Nanobody design against a beta-hydroxyacyl-ACP dehydratase

A lone histidine, set in a loop among largely nonpolar neighbors, distinguishes this site on a beta-hydroxyacyl-ACP dehydratase from Chromatiaceae. The site also takes in helical residues and a strand. No binder here has been made or assayed, and all structures and binding effects are computed.

Target sequence: MTQQASIKIPADHPAFTGHFPGRPILPGVVLLDEAARCIAGALSLGPEPLWEISRLKFLRPALPGDQLDLRWSTTAAGDIRFRIERAGEALAEGVLRDATP

Starting nanobody: QVQLQESGGGLVQAGGSLRLSCAASGRTFSTYSMGWFRQAPGTEREFVAAITSNRRIIYYADSVKGRFTISIDKAKNTVYLQMNSLKPEDTAVYYCAAGADFFSADGSKYWGQGTQVTVSS

Modelled complex:
């Protein structure tokens, strides 16, 4: 079953500071953290799940003010495939596995 | 100001284990993702493993998945790389790294000085 959420990238997100002057780009790992937080919340997981990510691709950068679409589905093995898009164009995708001890 | 200091390298026989440590300056873990890269003679520096600043996401290079484990002790401001089932191909200088844009080609990273790992047959 595919699930969805929206991610808003605030134009004043602190991760833009110094990254990069005149050309603000959200760091890829921050985008991953936003997506993982959304998924953990939707699945009612604990406050600090540990995720192992695989098949990670960063295709396009997220920018200040972006409205992004997050889609994910859980495999039979319990892994989570996700894809992040802006207006139908992919920014990132990958597979999360719950690695919480 | 980010300062990184690696330790724990050495000589080990194939099949053996080593644990690398990287001590980081006080605010590094709250600001940056942390990880490990390595560089063998005659090659480009390659990604090994990373953990995000909030410790919620881990990523491994395919060549080390299942053998290496990255972890963090936030109270000690230290990131670790547990390396098991070592192979001669793992021989390299291992660098601790910190960065806000850890996986981007354009992202700035702070680097330690490196620690040598040598795996003999």
């Amino acid at each position: 079953m595919t699930q969805q959420a929206s991610i808003k990238i605030p134009a004043d997100h602190p991760a833009f500071t110094g990254h990069f002057p005149g050309r603000p780009i959200l760091p890829g790992v921050v985008l991953l953290d936003e997506a993982a937080r959304c998924i953990a919340g939707a699945l009612s997981l604990g406050p600090e799940p540990l995720w192992e990510i695989s098949r990670l691709k960063f295709l396009r950068p997220a920018l200040p003010g972006d409205q992004l679409d997050l889609r994910w589905s859980t495999t039979a093995a319990g892994d989570i495939r996700f894809r992040i898009e802006r207006a139908g164009e992919a920014l990132a995708e990958g597979v999360l596995r719950d690695a919480t001890p | 100001q980010v300062q990184l200091q690696e330790s724990g390298g050495g000589l080990v026989q194939a099949g053996g284990s080593l644990r690398l440590s990287c001590a980081a300056s006080g605010r590094t873990f709250s600001t940056y993702s942390m990880g490990w890269f390595r560089q063998a003679p005659g090659t480009e520096r390659e990604f090994v493993a990373a953990i995000t600043s909030n410790r919620r996401i881990i990523y491994y290079a395919d060549s080390v998945k299942g053998r290496f484990t990255i972890s963090i002790d936030k109270a000690k401001n230290t990131v670790y790389l547990q390396m098991n089932s070592l192979k001669p191909e793992d021989t390299a200088v291992y660098y601790c790294a910190a960065g806000a844009d850890f996986f981007s080609a354009d992202g700035s990273k702070y680097w330690g000085q490196g620690t040598q790992v040598t795996v003999s047959s």

Numbering runs sequentially along each chain, without an antibody scheme. All mutations are in the binder, and each design is built from and compared with the best design so far.

1. What do p.Asp101Ala and p.Phe102Leu do in CDR3? Prediction: binding is greatly reduced. Binder Asp101 hydrogen-bonds to target His19 and the backbone of target Gly28, while binder Phe102 only grazes target Val29. Alanine has no side-chain group to make those bonds, a plausible cause, although the mutations are not separated and the variant cannot be placed reliably. The starting design stays.

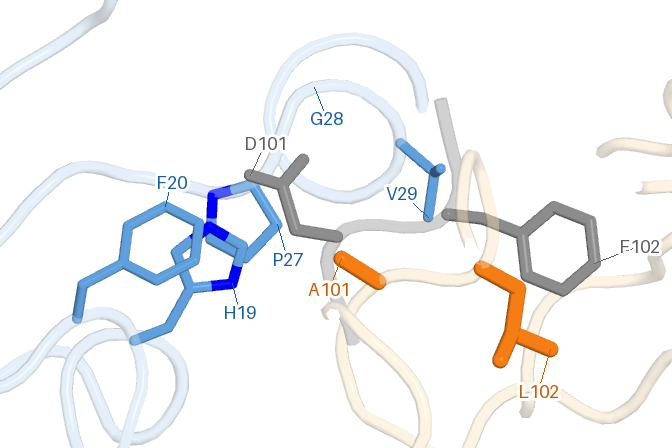
Mutations p.Asp101Ala and p.Phe102Leu near target His19, Gly28 and Val29, with old side chains gray, new ones orange and target residues blue. Only one of the repeated predictions is pictured each time, with dashes for its possible hydrogen bonds; some don't hold up in repeat predictions, and the text doesn't count them.

2. How do p.Ile58Trp, p.Asp101Arg and p.Phe103Trp fare? Prediction: this is expected to be a much weaker binder. In CDR2, Ile58 touches target Leu50 and pairs its backbone with target Trp51 and Ile53; in CDR3, Phe103 rests against target Val29 and Phe58. The new position is uncertain, but two bulky indoles and a charge reversal beside target His19 may be too much to accommodate.

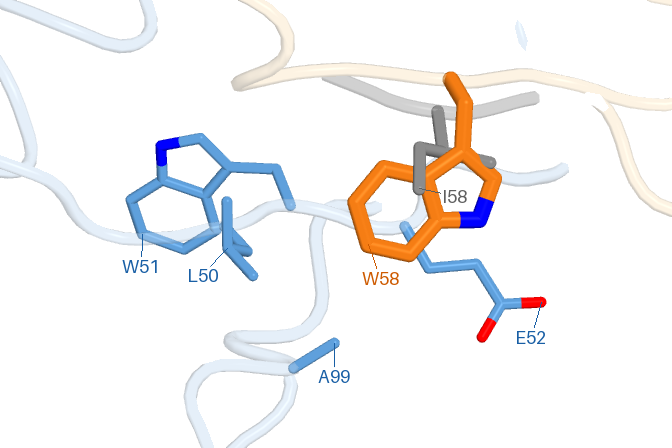
Mutation p.Ile58Trp beside target Leu50, Trp51 and Glu52.

3. What follows from p.Ser33Asp, p.Asn54Gly and p.Ile57Thr? Prediction: the combination is strongly deleterious, and no dependable complex emerges. Binder Ser33 (CDR1) and Asn54 (CDR2) hardly reach the target, but binder Ile57 nestles among target Leu32, Ala36, Trp51 and Ile53. Smaller, polar threonine probably suits that hydrophobic patch poorly, as might an aspartate near target Val29.

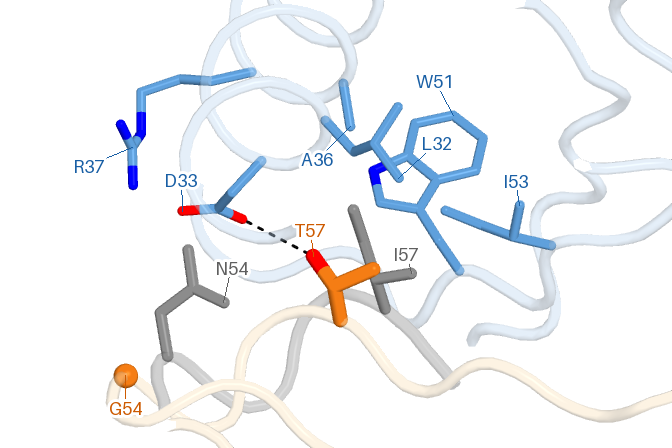
Mutations p.Ile57Thr and p.Asn54Gly near target Leu32, Asp33, Ala36 and Trp51.

4. What happens with p.Ser33Thr, p.Asn54Thr and p.Ile58Tyr? Prediction: binding is reduced. Binder Thr33 still just brushes target Val29, while Thr54 gains a hydrogen bond to target Asp33. Binder Tyr58 keeps the backbone pairing and extends its side-chain contact from target Leu50 to Trp51, Glu52 and Ala99. Binder Ala100 also settles against target Pro27. These gains do not explain the decline, and the design is set aside.

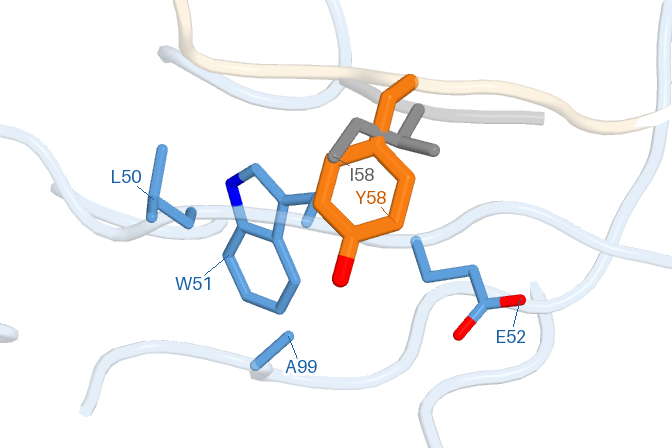
Mutation p.Ile58Tyr with target Leu50, Trp51, Glu52 and Ala99.

5. And if p.Ile58Tyr comes with p.Asn54Arg and p.Ala100Pro? Prediction: a far weaker binder is expected, with its placement unresolved. Binder Asn54 lies near target Asp33 and Arg37, so an arginine could meet repulsion as well as attraction. Binder Ala100 skims target Pro27 and Val29, and proline there may constrain the backbone next to Asp101. Tyr58 allows a bound model in design 4, suggesting that it is not solely responsible.

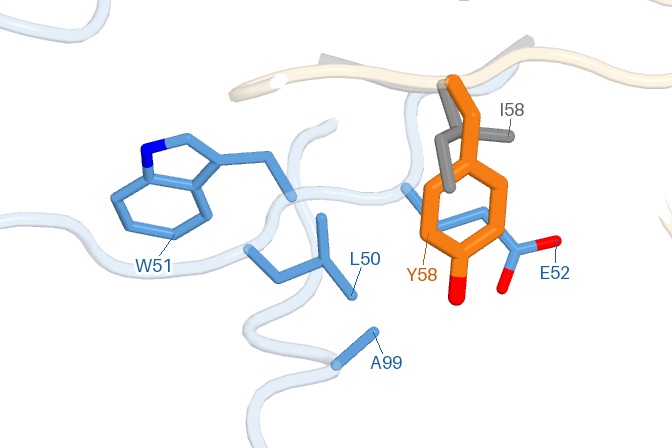
Mutation p.Ile58Tyr alongside target Leu50, Glu52 and Ala99.

6. How does the binder respond to p.Thr52Ile, p.Arg56Lys and p.Asp101Ser? Prediction: binding is sharply reduced. Binder Thr52 has only marginal contact with target Val29. Binder Arg56 hydrogen-bonds to the backbones of target Pro47 and Trp51 but sits near the like charge of target Arg37. Lysine retains that charge, and serine lacks the carboxylate that meets target His19. Either may matter, though the model is too uncertain to show new contacts.

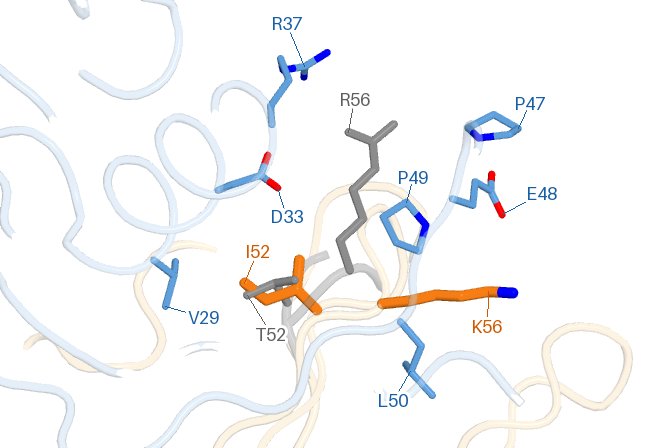
Mutations p.Arg56Lys and p.Thr52Ile near target Val29, Arg37 and Pro47.

7. What is the effect of p.Arg56Phe with p.Ile57Gln? Prediction: the pair is deleterious and leaves the binder's position in doubt. Phenylalanine removes the positive charge near target Arg37 but offers no side-chain hydrogen bond. Glutamine brings a polar amide to the patch around target Leu32 and Trp51, which may outweigh any electrostatic relief.

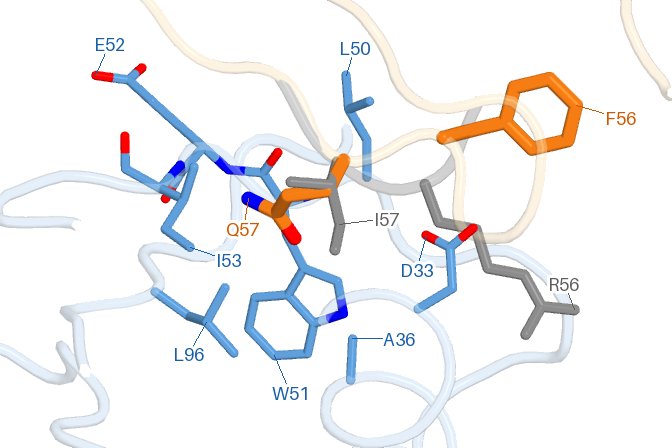
Mutations p.Ile57Gln and p.Arg56Phe, overlaid on the earlier design's pose, near target Asp33, Ala36, Trp51 and Ile53.

8. Where do p.Thr52Asn and p.Asp101Ser lead? Prediction: to a much weaker binder, which finds no trustworthy orientation. Binder Thr52 contributes little contact, whereas Asp101 bonds to target His19 and Gly28. Serine at 101 now fares badly beside two different replacements at 52, hinting that a short, neutral hydroxyl cannot stand in for the carboxylate.

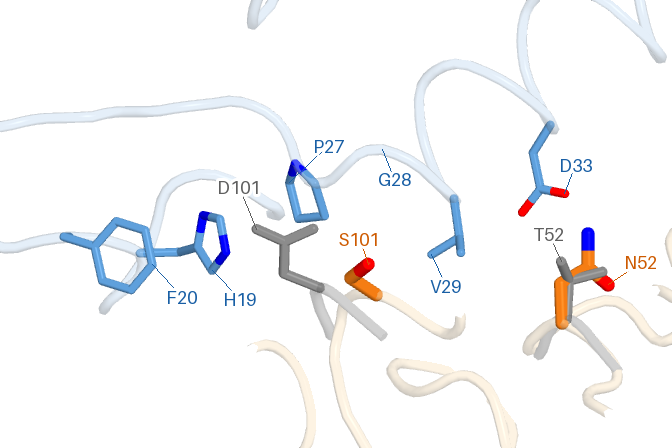
Mutations p.Asp101Ser and p.Thr52Asn, superposed on the earlier design's pose, near target His19, Gly28 and Val29.

9. What comes of p.Ile57Gly and p.Phe103Ile? Prediction: together they are highly deleterious. Glycine removes the side chain that meets target Leu32, Ala36, Trp51 and Ile53, and isoleucine replaces the flat ring against target Val29 and Phe58. Two hydrophobic contacts are probably weakened at once, though no reliable bound structure is available to confirm it.

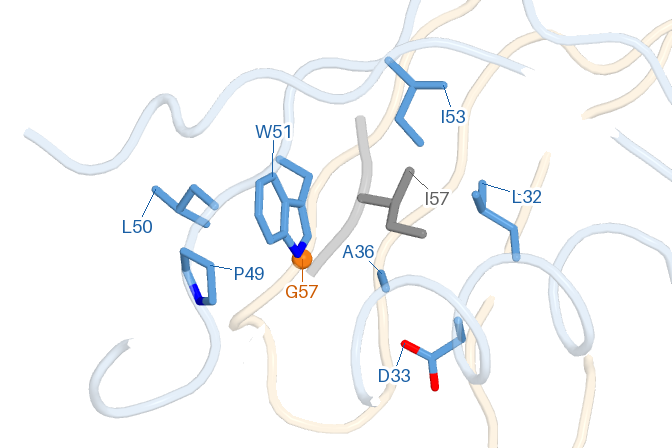
Mutation p.Ile57Gly among target Leu32, Ala36, Trp51 and Ile53.

10. How does CDR2 take p.Thr52Asn, p.Ser53Arg and p.Ile57Thr? Prediction: binding is heavily reduced, and the docking is ambiguous. Binder Ser53 has no consistent target contact and Thr52 very little, so the evident cost is again polar threonine in the patch around target Trp51. Effects of the other two mutations on loop shape cannot be excluded.

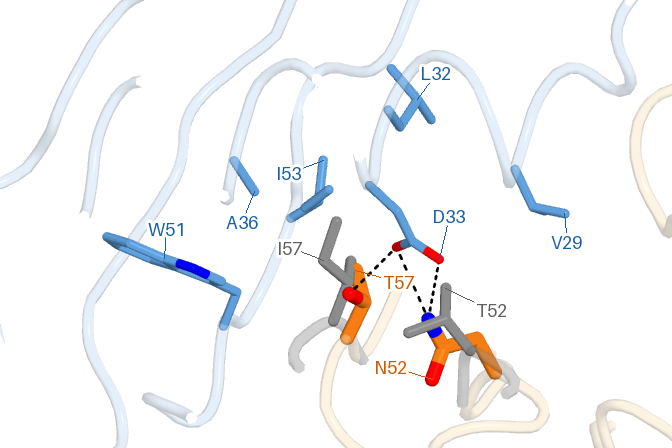
Mutations p.Ile57Thr and p.Thr52Asn near target Val29, Leu32, Trp51 and Ile53.

11. What about p.Ile58Asn, p.Ala100Ile and p.Asp106Tyr? Prediction: the design is expected to bind far more weakly and cannot be positioned with confidence. Asparagine is less nonpolar and less strand-favoring than isoleucine, so it may loosen CDR2 from target Leu50, Trp51 and Ile53. Binder Ala100 and Asp106, which only skirt target Pro27, Val29 and Phe20 between them, both gain bulk that may not fit.

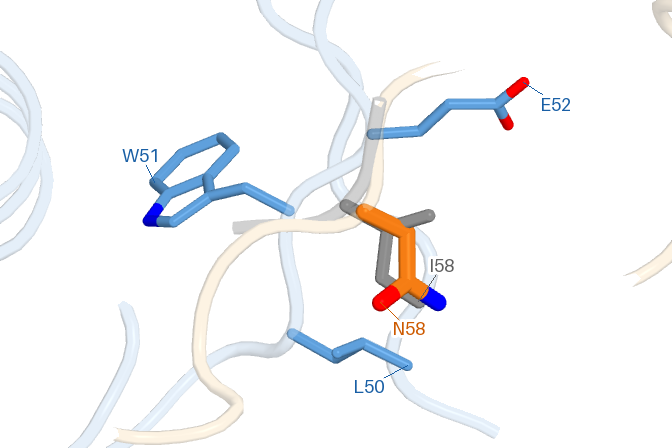
Mutation p.Ile58Asn next to target Leu50, Trp51 and Glu52.

12. What results from p.Ser33Pro, p.Ile57Leu and p.Asp101His? Prediction: binding is reduced, with no clear arrangement of the complex. Leucine keeps binder position 57 hydrophobic but changes its branching, and proline may distort CDR1 near target Val29. Histidine can hydrogen-bond, yet lacks the negative charge that aspartate presents to target His19. The starting design remains the best design so far.

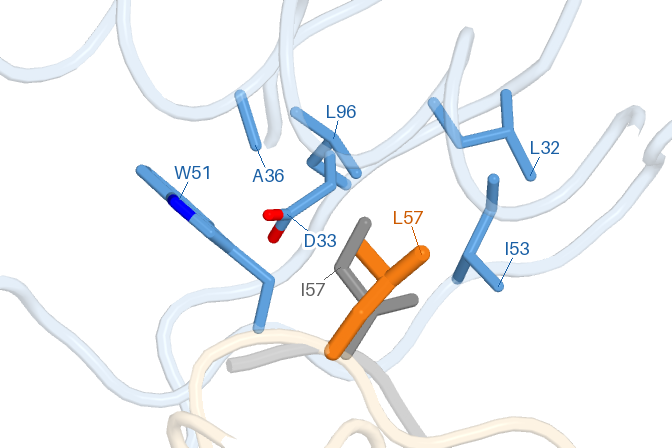
Mutation p.Ile57Leu among target Leu32, Ala36, Trp51 and Ile53.

13. What do p.Ser33Ala and p.Arg56Ser bring? Prediction: this is expected to be a much stronger binder. Binder Ala33 sits snugly against target Val29, which serine only grazes. Binder Ser56 gives up the bond to target Pro47, keeps the backbone bond with Trp51 and adds a hydrogen bond to target Asp33; the like charge near target Arg37 is gone. Binder Tyr32 now meets target Ala15 and Val30, and binder Arg55 meets target Leu50. Binder Tyr59 loses target Ser54, and binder Lys65 loses its salt bridge to target Glu52. Better nonpolar contact and less repulsion plausibly outweigh these losses, though neither mutation is isolated. Both are carried forward.

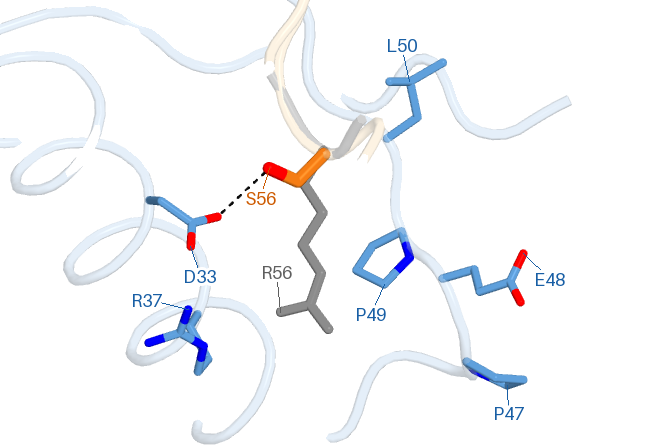
Mutation p.Arg56Ser near target Asp33, Arg37 and Pro47.

14. On this background, what do p.Ile58Asn and p.Asp101Asn do? Prediction: they are severely deleterious, leaving no credible bound model. Binder Ile58 here touches target Leu50 and Glu52 while pairing with the strand, and Asp101 still hydrogen-bonds to target His19. Asparagine nearly matches aspartate in shape, so charge may matter at 101, but p.Ile58Asn also appears in design 11 and could account for the loss.

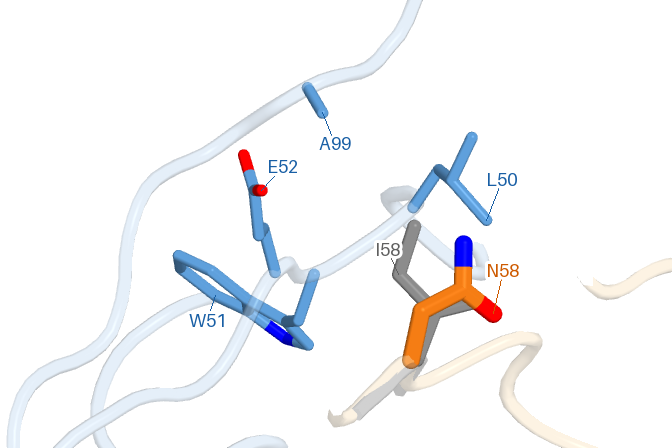
Mutation p.Ile58Asn beside target Leu50, Glu52 and Ala99.

15. How do p.Ala100Thr, p.Phe102Tyr and p.Asp106Ser change things? Prediction: binding is improved. Binder Tyr102 lies against target Gly28 and Phe58, whereas phenylalanine only skims target Val29. Binder Thr100 loses alanine's contact with target Pro27 and just brushes Val29; position 106 has no lasting contact either way. Binder Asp101 gains backbone-to-backbone bonds with target Gly28 and Val29, and Phe103 reaches target Leu32. CDR3 appears better seated, perhaps through the tyrosine, but credit belongs to the set. This becomes the best design so far.

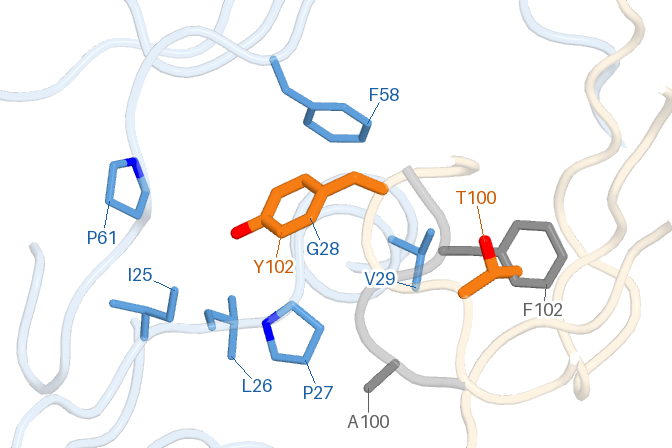
Mutations p.Phe102Tyr and p.Ala100Thr near target Pro27, Gly28, Val29 and Phe58.

16. What is the outcome of p.Asn54Ser, p.Ile58Val and p.Tyr102Gly? Prediction: a weaker binder is expected. Binder Ser54 keeps the hydrogen bond that Asn54 now makes to target Asp33, and Val58 preserves the strand pairing and contact with target Glu52. Gly102, however, loses the ring's contacts with target Gly28 and Phe58, the likeliest cost. Binder Thr52 gains a bond to target Asp33, but Arg55 leaves target Leu50 and Asp101 drops its backbone bond with target Val29.

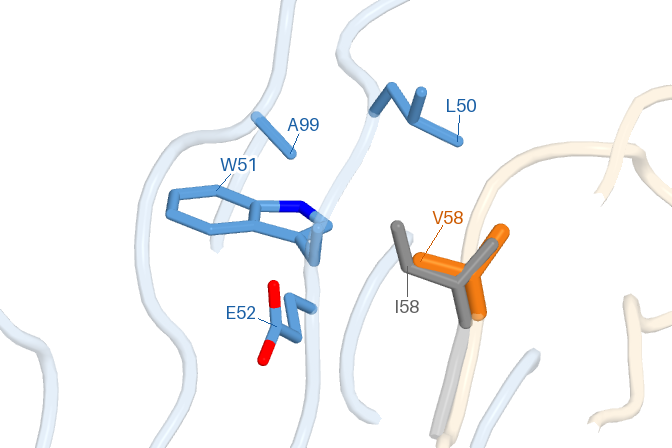
Mutation p.Ile58Val by target Leu50, Trp51 and Glu52.

17. What if p.Tyr102Gly is paired with p.Gly99Leu? Prediction: binding is greatly reduced. Binder Gly102 only grazes target Val29 and Phe58, and position 99 makes no steady contact before or after. Binder Ala33, Arg55 and Ile58 lose target Val29, Leu50 and Glu52, respectively. Binder Tyr32 gains target Pro27 and Val29, and the Thr100 backbone bonds to target His19. Leucine may reshape CDR3 and so compound the missing ring. Neither mutation is kept.

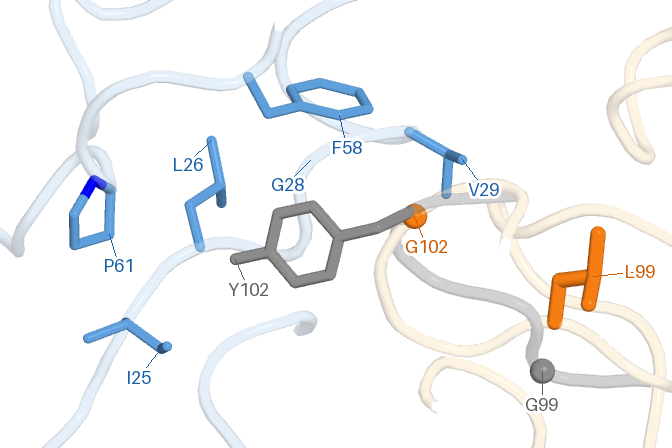
Mutations p.Tyr102Gly and p.Gly99Leu near target Gly28, Val29 and Phe58.

The best overall is design 15, carrying p.Ser33Ala, p.Arg56Ser, p.Ala100Thr, p.Phe102Tyr and p.Asp106Ser. It is expected to be a much stronger binder than the start, and its interface is modelled with confidence.

Final nanobody: QVQLQESGGGLVQAGGSLRLSCAASGRTFSTYAMGWFRQAPGTEREFVAAITSNRSIIYYADSVKGRFTISIDKAKNTVYLQMNSLKPEDTAVYYCAAGTDYFSASGSKYWGQGTQVTVSS

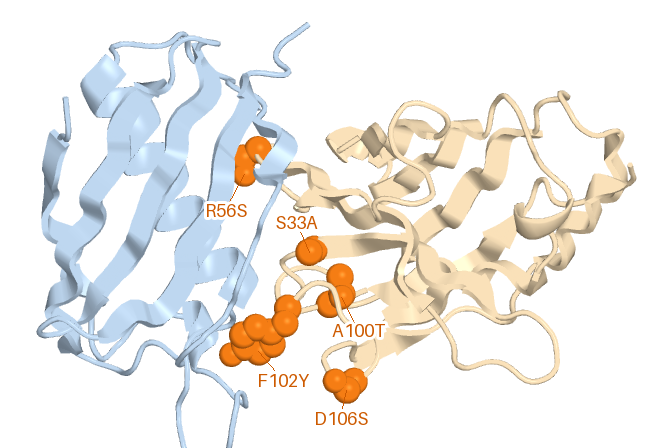
The final complex, with the target pale blue, the binder pale orange and side chains that differ from the start as orange spheres.

What does this target want from a binder? The predictions favor a CDR2 that pairs its backbone with target Trp51 and Ile53. Hydrophobic Ile57 meets target Leu32 and Ile53, strand-favoring Ile58 lies by target Glu52, and binder Tyr59 and Tyr60 extend the contact along the strand. Small polar groups at binder 54 and 56 suit target Asp33. In CDR3, the predictions favor Asp101 facing target His19, Tyr102 against target Gly28 and Phe58, and Phe103 against target Val29, Leu32 and Leu56. In CDR1, small nonpolar Ala33 meets target Val29, and Tyr32 covers target Ala15 and Val30.

The predictions disfavor replacing binder Asp101, polar residues or glycine at 57, asparagine at 58, glycine at 102 and positive charge near target Arg37. Because every design changes several residues, these preferences remain inferences from combinations.